Interviewer: A leucine on one of the target's helices lies where the first and third VH binding loops meet. The target is an archaeal lipoate–protein ligase, and the binder is an antibody Fv, numbered sequentially along each chain.

Target sequence: MDSIVKKQFKVAGGKLLKASFSVDEGKLKDVKITGDFFLYPEEAIEGLILSLNDIEFEESIIEKAVSVYLKDNNAEFVGASPNDVAKLFTQEVEDSK

Starting design: VH: QVQLVQSGAEVKKTGSSVKVSCKASGYTFTGLPIHWVRQAPGQALEWMGHFIPIRDQIKYNDKFKGRVTLTVDRSMSTAYMELSSLRSEDTAMYYCKTSLVVRHYWGQGTMVTVSS VL: DIVMTQSPDSLAVSLGERATINCKSSQSLDWTDYDLSFVTWYQQKPGQPPKLLIYWGTSRASGVPDRFSGSGSGTDFTLTISSLQAEDVAVYYCQNSKNGVLTFGQGTKVEIK

What surrounds that leucine?

Designer: Target Leu50 rests against VH Tyr27, Leu32 and Leu100. VH also reaches target Asn73 and Asn74, while VL covers the helix around Lys64. All structures and outcomes here are computed, with nothing measured experimentally.

Interviewer: The first step changes VH threonine 28 to serine and VH leucine 100 to proline. What happens?

Designer: The pair is predicted to be harmless, with no clear gain. Ser28 adds a hydrogen bond to target Glu46, while Pro100 keeps target Leu50 but loses Ser51. The starting design remains the running best.

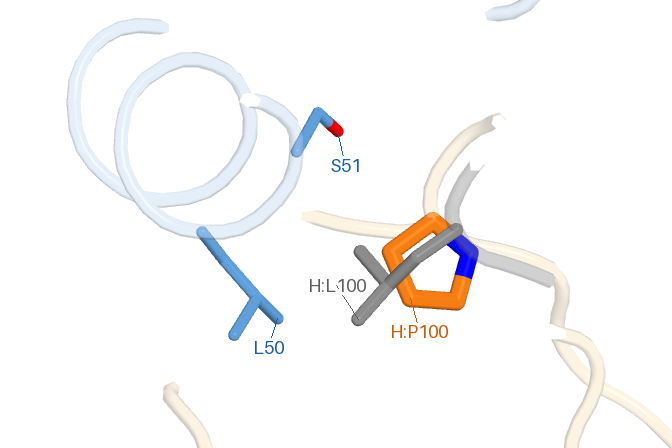
VH leucine 100 to proline near target Leu50 and Ser51, with the old side chain gray, the new one orange and target residues blue. In every panel, a dashed line is a polar contact in that particular model; the text follows the consensus of the predictions, so the two can differ.

Interviewer: What about VH valine 101 to tyrosine with VL tryptophan 56 to asparagine?

Designer: The modelled interaction gets weaker. Val101 packs against target Ile55 and Ala65, and Trp56 against Ile61, Lys64 and Ala65. The variant's placement is uncertain, but crowding or lost hydrophobic cover could be responsible.

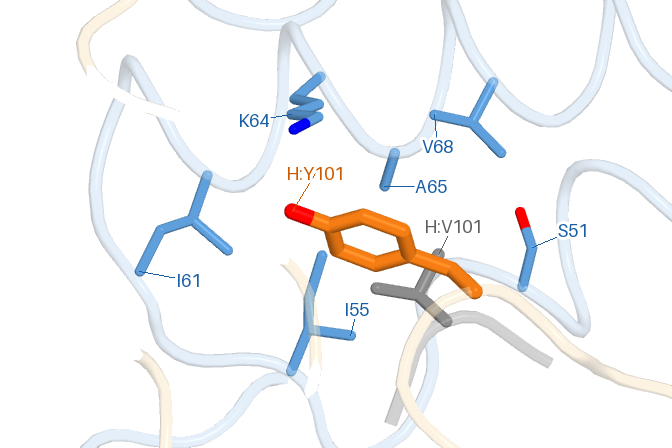
VH valine 101 to tyrosine, with target Ile55, Ala65 and Val68.

Interviewer: And VH arginine 55 to phenylalanine with VL tryptophan 31 to glycine?

Designer: That is predicted to bind much more weakly, with no reliable pose. Phenylalanine cannot reproduce Arg55's side-chain hydrogen bonding at the target's Asn74 loop. Glycine removes the ring lying on target Lys64, Ser67 and Val68.

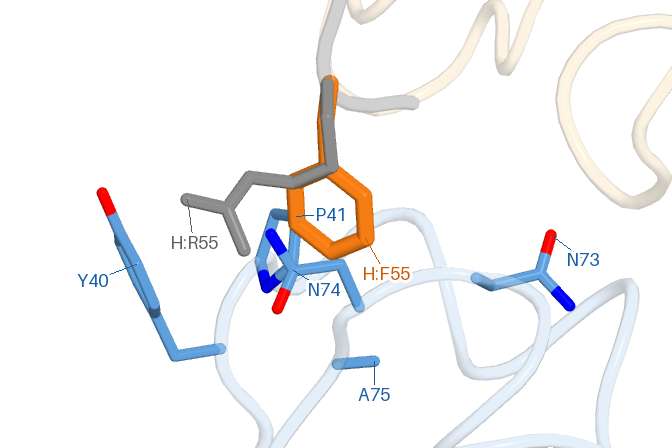
VH arginine 55 to phenylalanine, overlaid on the earlier design's pose, near target Pro41 and Asn74.

Interviewer: Next is VH leucine 32 to proline with VH arginine 103 to tyrosine.

Designer: This is a far poorer predicted binder. Leu32 covers target Leu50, and Arg103 forms a salt bridge with target Asp54. Tyrosine lacks that charge and proline may distort the loop, though the new arrangement is unresolved.

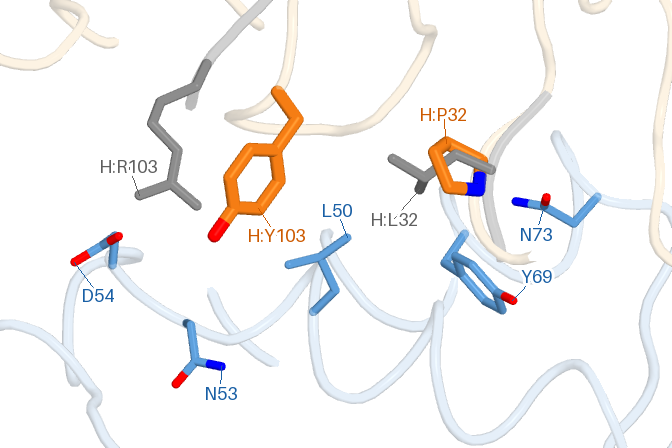
VH arginine 103 to tyrosine and leucine 32 to proline, with target Leu50 and Asp54.

Interviewer: How about VH glycine 31 to leucine and VL aspartate 33 to glycine?

Designer: Together they are predicted to weaken binding. Gly31's backbone hydrogen-bonds to target Tyr69, whereas Asp33 has no lasting contact. Leucine may crowd that close approach, but the pose is too uncertain to tell.

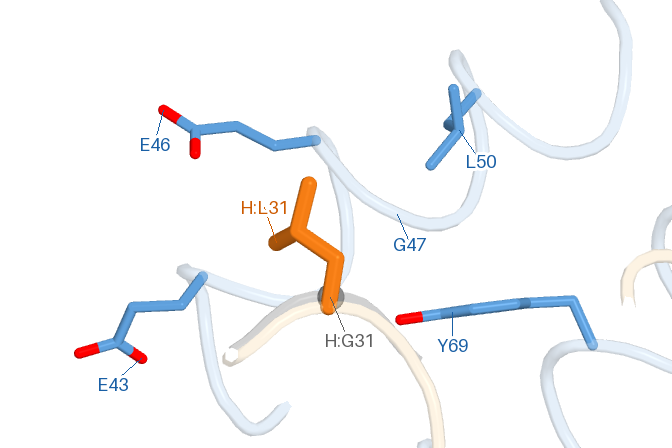
VH glycine 31 to leucine, near target Gly47 and Tyr69.

Interviewer: What of VH isoleucine 54 to alanine with VL tryptophan 56 to phenylalanine?

Designer: It is predicted to bind more weakly, and its position is unclear. Ile54 nestles among target Pro41, Glu43, Ala44 and Asn73, and Trp56 covers the Lys64 helix. Both substitutions shrink a side chain, perhaps leaving gaps.

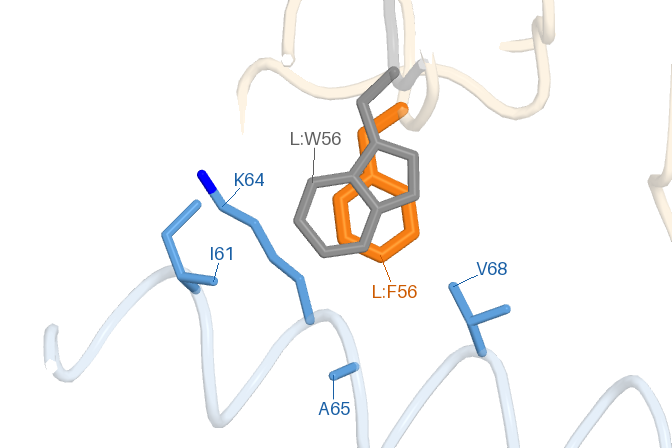
VL tryptophan 56 to phenylalanine, with target Ile61, Lys64 and Ala65.

Interviewer: Now take VH glycine 31 to tyrosine with VL serine 97 to threonine.

Designer: The combination is predicted to be harmful, and no dependable pose emerges. Ser97 makes no consistent target contact, so I suspect bulk at VH 31, beside target Tyr69. Neither glycine substitution is tested alone, however.

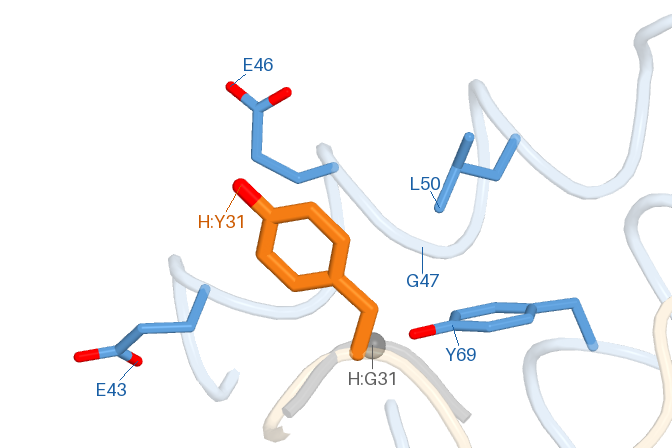
VH glycine 31 to tyrosine, near target Leu50 and Tyr69.

Interviewer: And VL aspartate 33 to glutamate by itself?

Designer: That is predicted to strengthen binding, and becomes the running best. Neither residue steadily touches the target, so the effect may be indirect. VL Trp31 shifts from target Lys64 to Lys71, and VL Tyr34 moves its hydrogen bond from target Glu63 to Ser67.

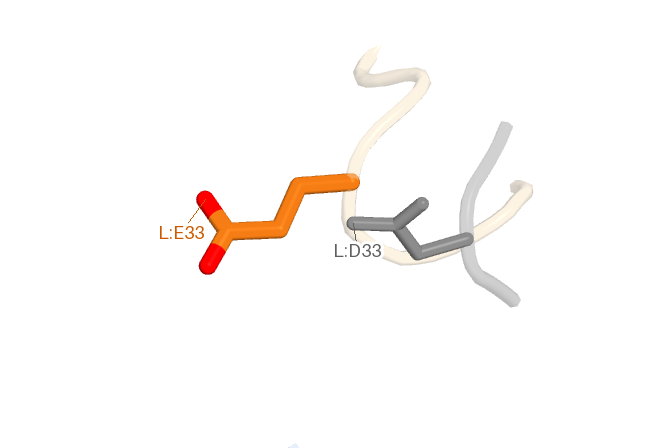
VL aspartate 33 to glutamate, with no target residue near enough to draw.

Interviewer: What does VH arginine 55 to phenylalanine do alongside VH leucine 100 to isoleucine?

Designer: The modelled interaction gets much weaker, leaving the pose in doubt. Arg55 packs on target Tyr40, Pro41 and Asn74, and Leu100 on Leu50 and Ser51. Both Phe55 variants fare badly, suggesting that the bond to Asn74's backbone matters, though each carries another substitution.

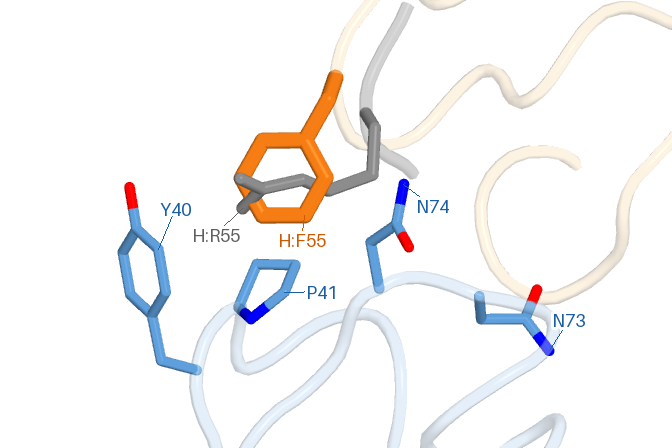
VH arginine 55 to phenylalanine, with target Tyr40, Pro41 and Asn74.

Interviewer: How does VL tryptophan 56 to tyrosine fare?

Designer: It makes a poorer predicted binder. Tyrosine keeps target Val68 and gains a hydrogen bond to Asp72, but gives up Lys64 and Ala65. Tryptophan's broad ring seems worth more than that polar contact.

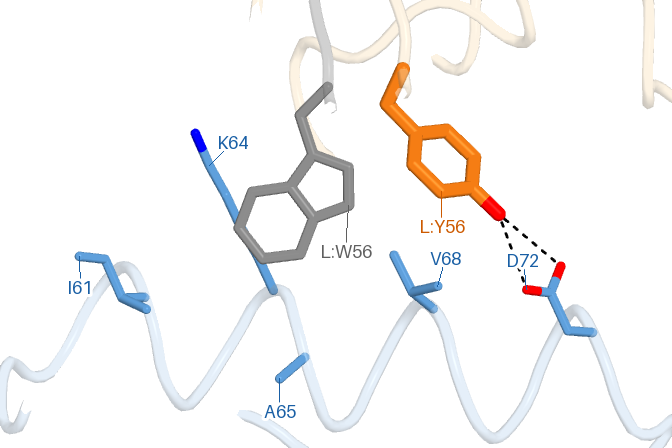
VL tryptophan 56 to tyrosine, with target Lys64, Ala65, Val68 and Asp72.

Interviewer: And VH valine 102 to leucine?

Designer: It is predicted to weaken binding greatly. Both residues pack against target Ile55, so that contact doesn't explain it. The longer side chain may displace its neighbors: VL Trp56 loses target Ala65, and VL Trp31 slips from Lys71 back to Lys64.

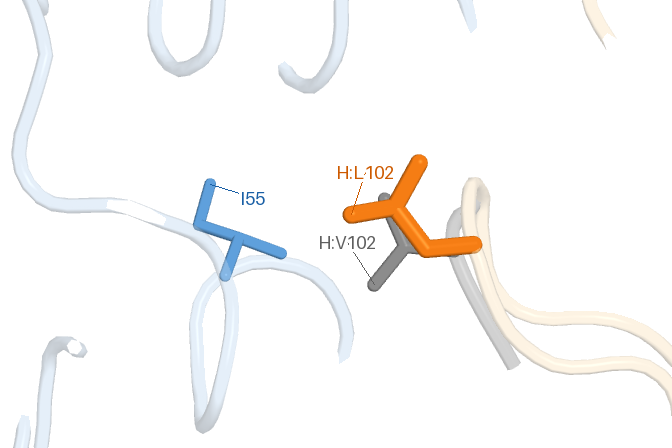
VH valine 102 to leucine, beside target Ile55.

Interviewer: What follows from VH leucine 100 to alanine with VL tryptophan 31 to phenylalanine?

Designer: This design is predicted to bind more tightly and takes over as the running best. Ala100 keeps target Ser51 but releases Leu50, and VH Val101 now reaches Ser51 too. Phe31 preserves the packing on target Ser67, Val68 and Lys71. Smaller side chains may seat better, but I can't separate their contributions.

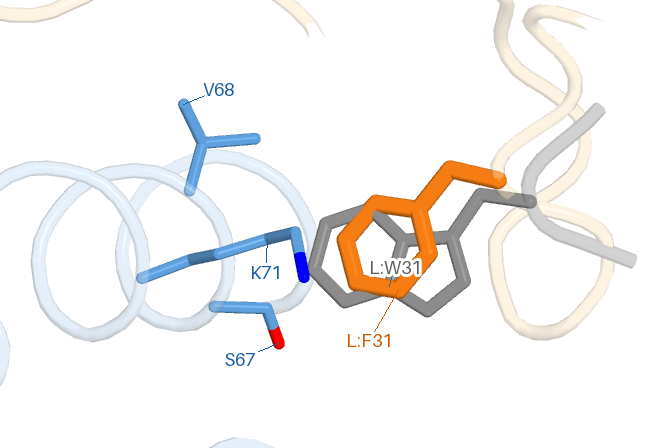
VL tryptophan 31 to phenylalanine, with target Ser67, Val68 and Lys71.

Interviewer: What about VH proline 33 to tyrosine?

Designer: That is predicted to be very harmful. Pro33 only grazes target Asp72 and Asn73. The variant cannot be placed reliably, but there may be too little room for a large ring.

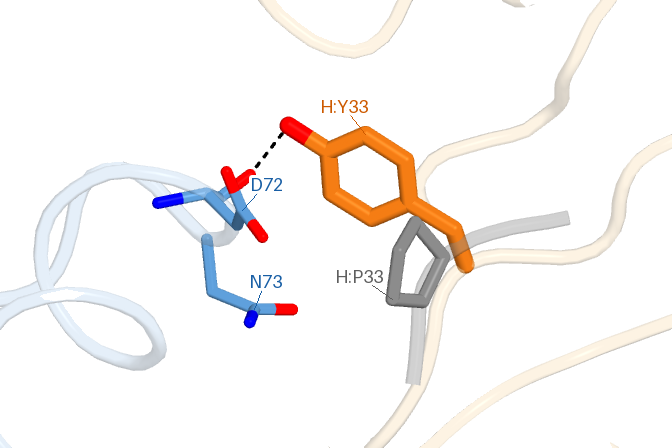
VH proline 33 to tyrosine, near target Asp72 and Asn73.

Interviewer: And VH isoleucine 54 to lysine with VL tyrosine 34 to glycine?

Designer: The result is a much poorer predicted binder, of uncertain orientation. Lysine puts charge where isoleucine packs against target Pro41 and Ala44. Glycine strips away Tyr34's ring, which lies along target Glu63, Lys64 and Ser67. Either could be costly.

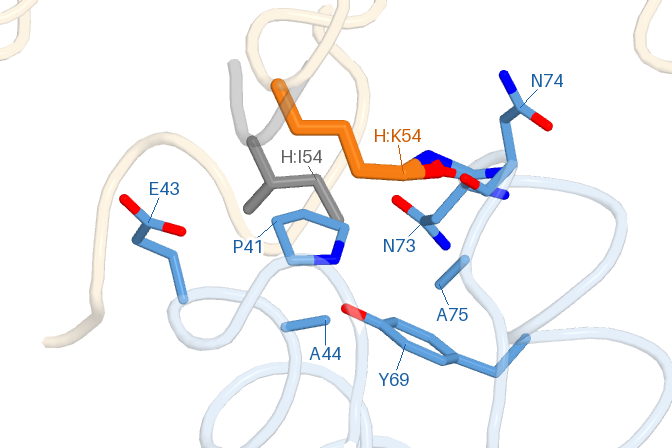
VH isoleucine 54 to lysine, among target Pro41, Glu43, Ala44 and Asn73.

Interviewer: Next comes VH arginine 55 to lysine with VL phenylalanine 31 to serine.

Designer: The modelled interaction gets weaker. Lys55 retains target Pro41 and the bond to Asn74's backbone. Ser31, though, loses the ring's hold on the helix, and VL Tyr34 loses its hydrogen bond to target Ser67. That makes the VL substitution the likelier cause.

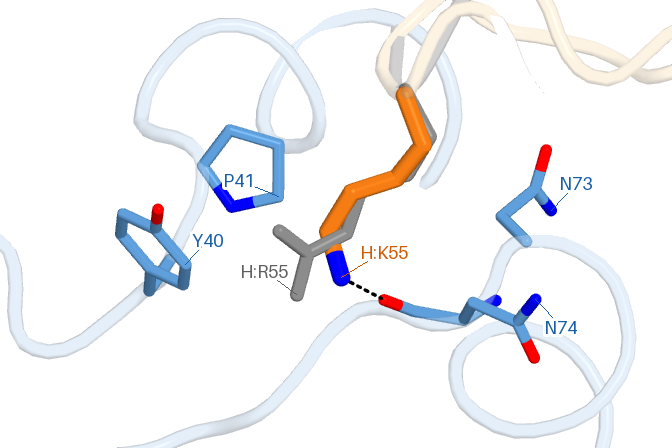
VH arginine 55 to lysine, with target Pro41 and Asn74.

Interviewer: How about VH tyrosine 27 to arginine and VH arginine 103 to methionine?

Designer: They are predicted to weaken binding. Arg27 still touches target Leu50, and Met103 still touches Asp54. But methionine cannot make Arg103's hydrogen bonds to the backbone of target Leu50 and Asn53, a plausible reason for the loss.

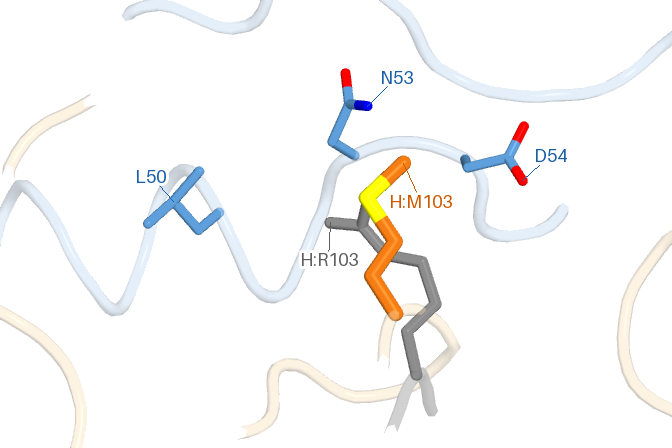
VH arginine 103 to methionine, with target Leu50, Asn53 and Asp54.

Interviewer: And VH threonine 28 to asparagine?

Designer: Predicted binding is essentially unchanged, so the running best stands. Asparagine rests on target Glu46 as threonine does, suggesting that this position tolerates various small polar residues.

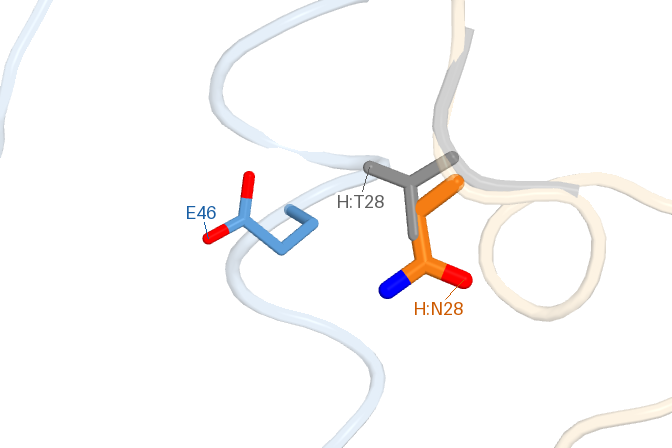
VH threonine 28 to asparagine, beside target Glu46.

Interviewer: What happens with VH proline 33 to alanine and VH isoleucine 54 to methionine?

Designer: The pair is predicted to be helpful and is kept. Ala33 forms a backbone hydrogen bond to target Asn73, perhaps because it has the amide hydrogen proline lacks. Met54 keeps isoleucine's contacts, while VH Val2 and Ala100 gain target Leu50, and VH Leu32 gains Tyr69. Neither substitution can be credited alone.

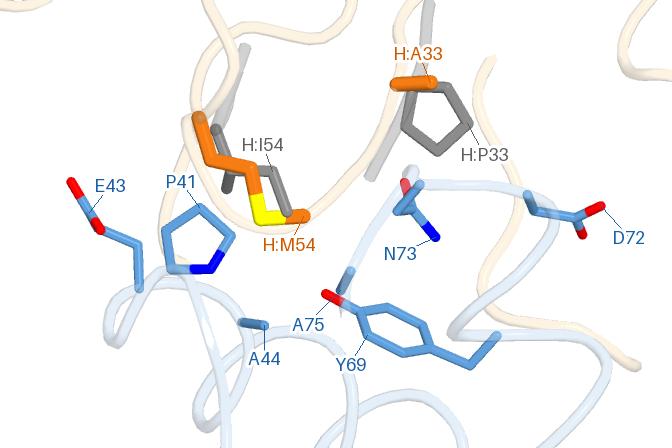
VH isoleucine 54 to methionine and proline 33 to alanine, with target Pro41, Ala44 and Asn73.

Interviewer: Which design is best overall?

Designer: That one, combining VH Ala33, Met54 and Ala100 with VL Phe31 and Glu33. It is predicted to bind far more tightly than the start, with a confidently modelled interface.

Final design: VH: QVQLVQSGAEVKKTGSSVKVSCKASGYTFTGLAIHWVRQAPGQALEWMGHFIPMRDQIKYNDKFKGRVTLTVDRSMSTAYMELSSLRSEDTAMYYCKTSAVVRHYWGQGTMVTVSS VL: DIVMTQSPDSLAVSLGERATINCKSSQSLDFTEYDLSFVTWYQQKPGQPPKLLIYWGTSRASGVPDRFSGSGSGTDFTLTISSLQAEDVAVYYCQNSKNGVLTFGQGTKVEIK

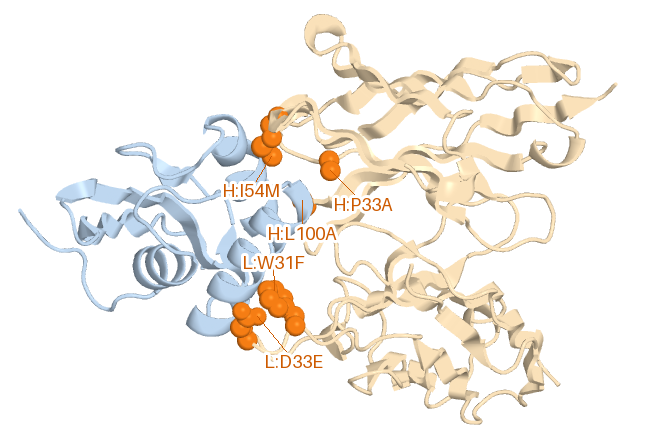
The whole final complex, with the target pale blue, the binder pale orange and side chains that differ from the start as orange spheres.

Interviewer: So what does this target want from a binder?

Designer: The predictions favor aromatic cover on its Lys64 helix, from VL Phe31, Tyr34 and especially Trp56, with VL Glu33 apparently helping indirectly. They favor compact residues at VH 31, 33 and 100 to 102, and hydrophobic packing from VH Leu32 on target Leu50 and VH Met54 near target Pro41. Long, positive hydrogen-bond donors suit VH 55 and 103, where arginines bond to the target's backbone and pair with its Glu76 and Asp54.

They argue most clearly against tyrosine at VH 33 or VL 56 and leucine at VH 102. With less certainty, since those substitutions come in pairs, they also discourage enlarging VH Gly31 or Val101, removing the VL rings, or giving up the charge on either arginine.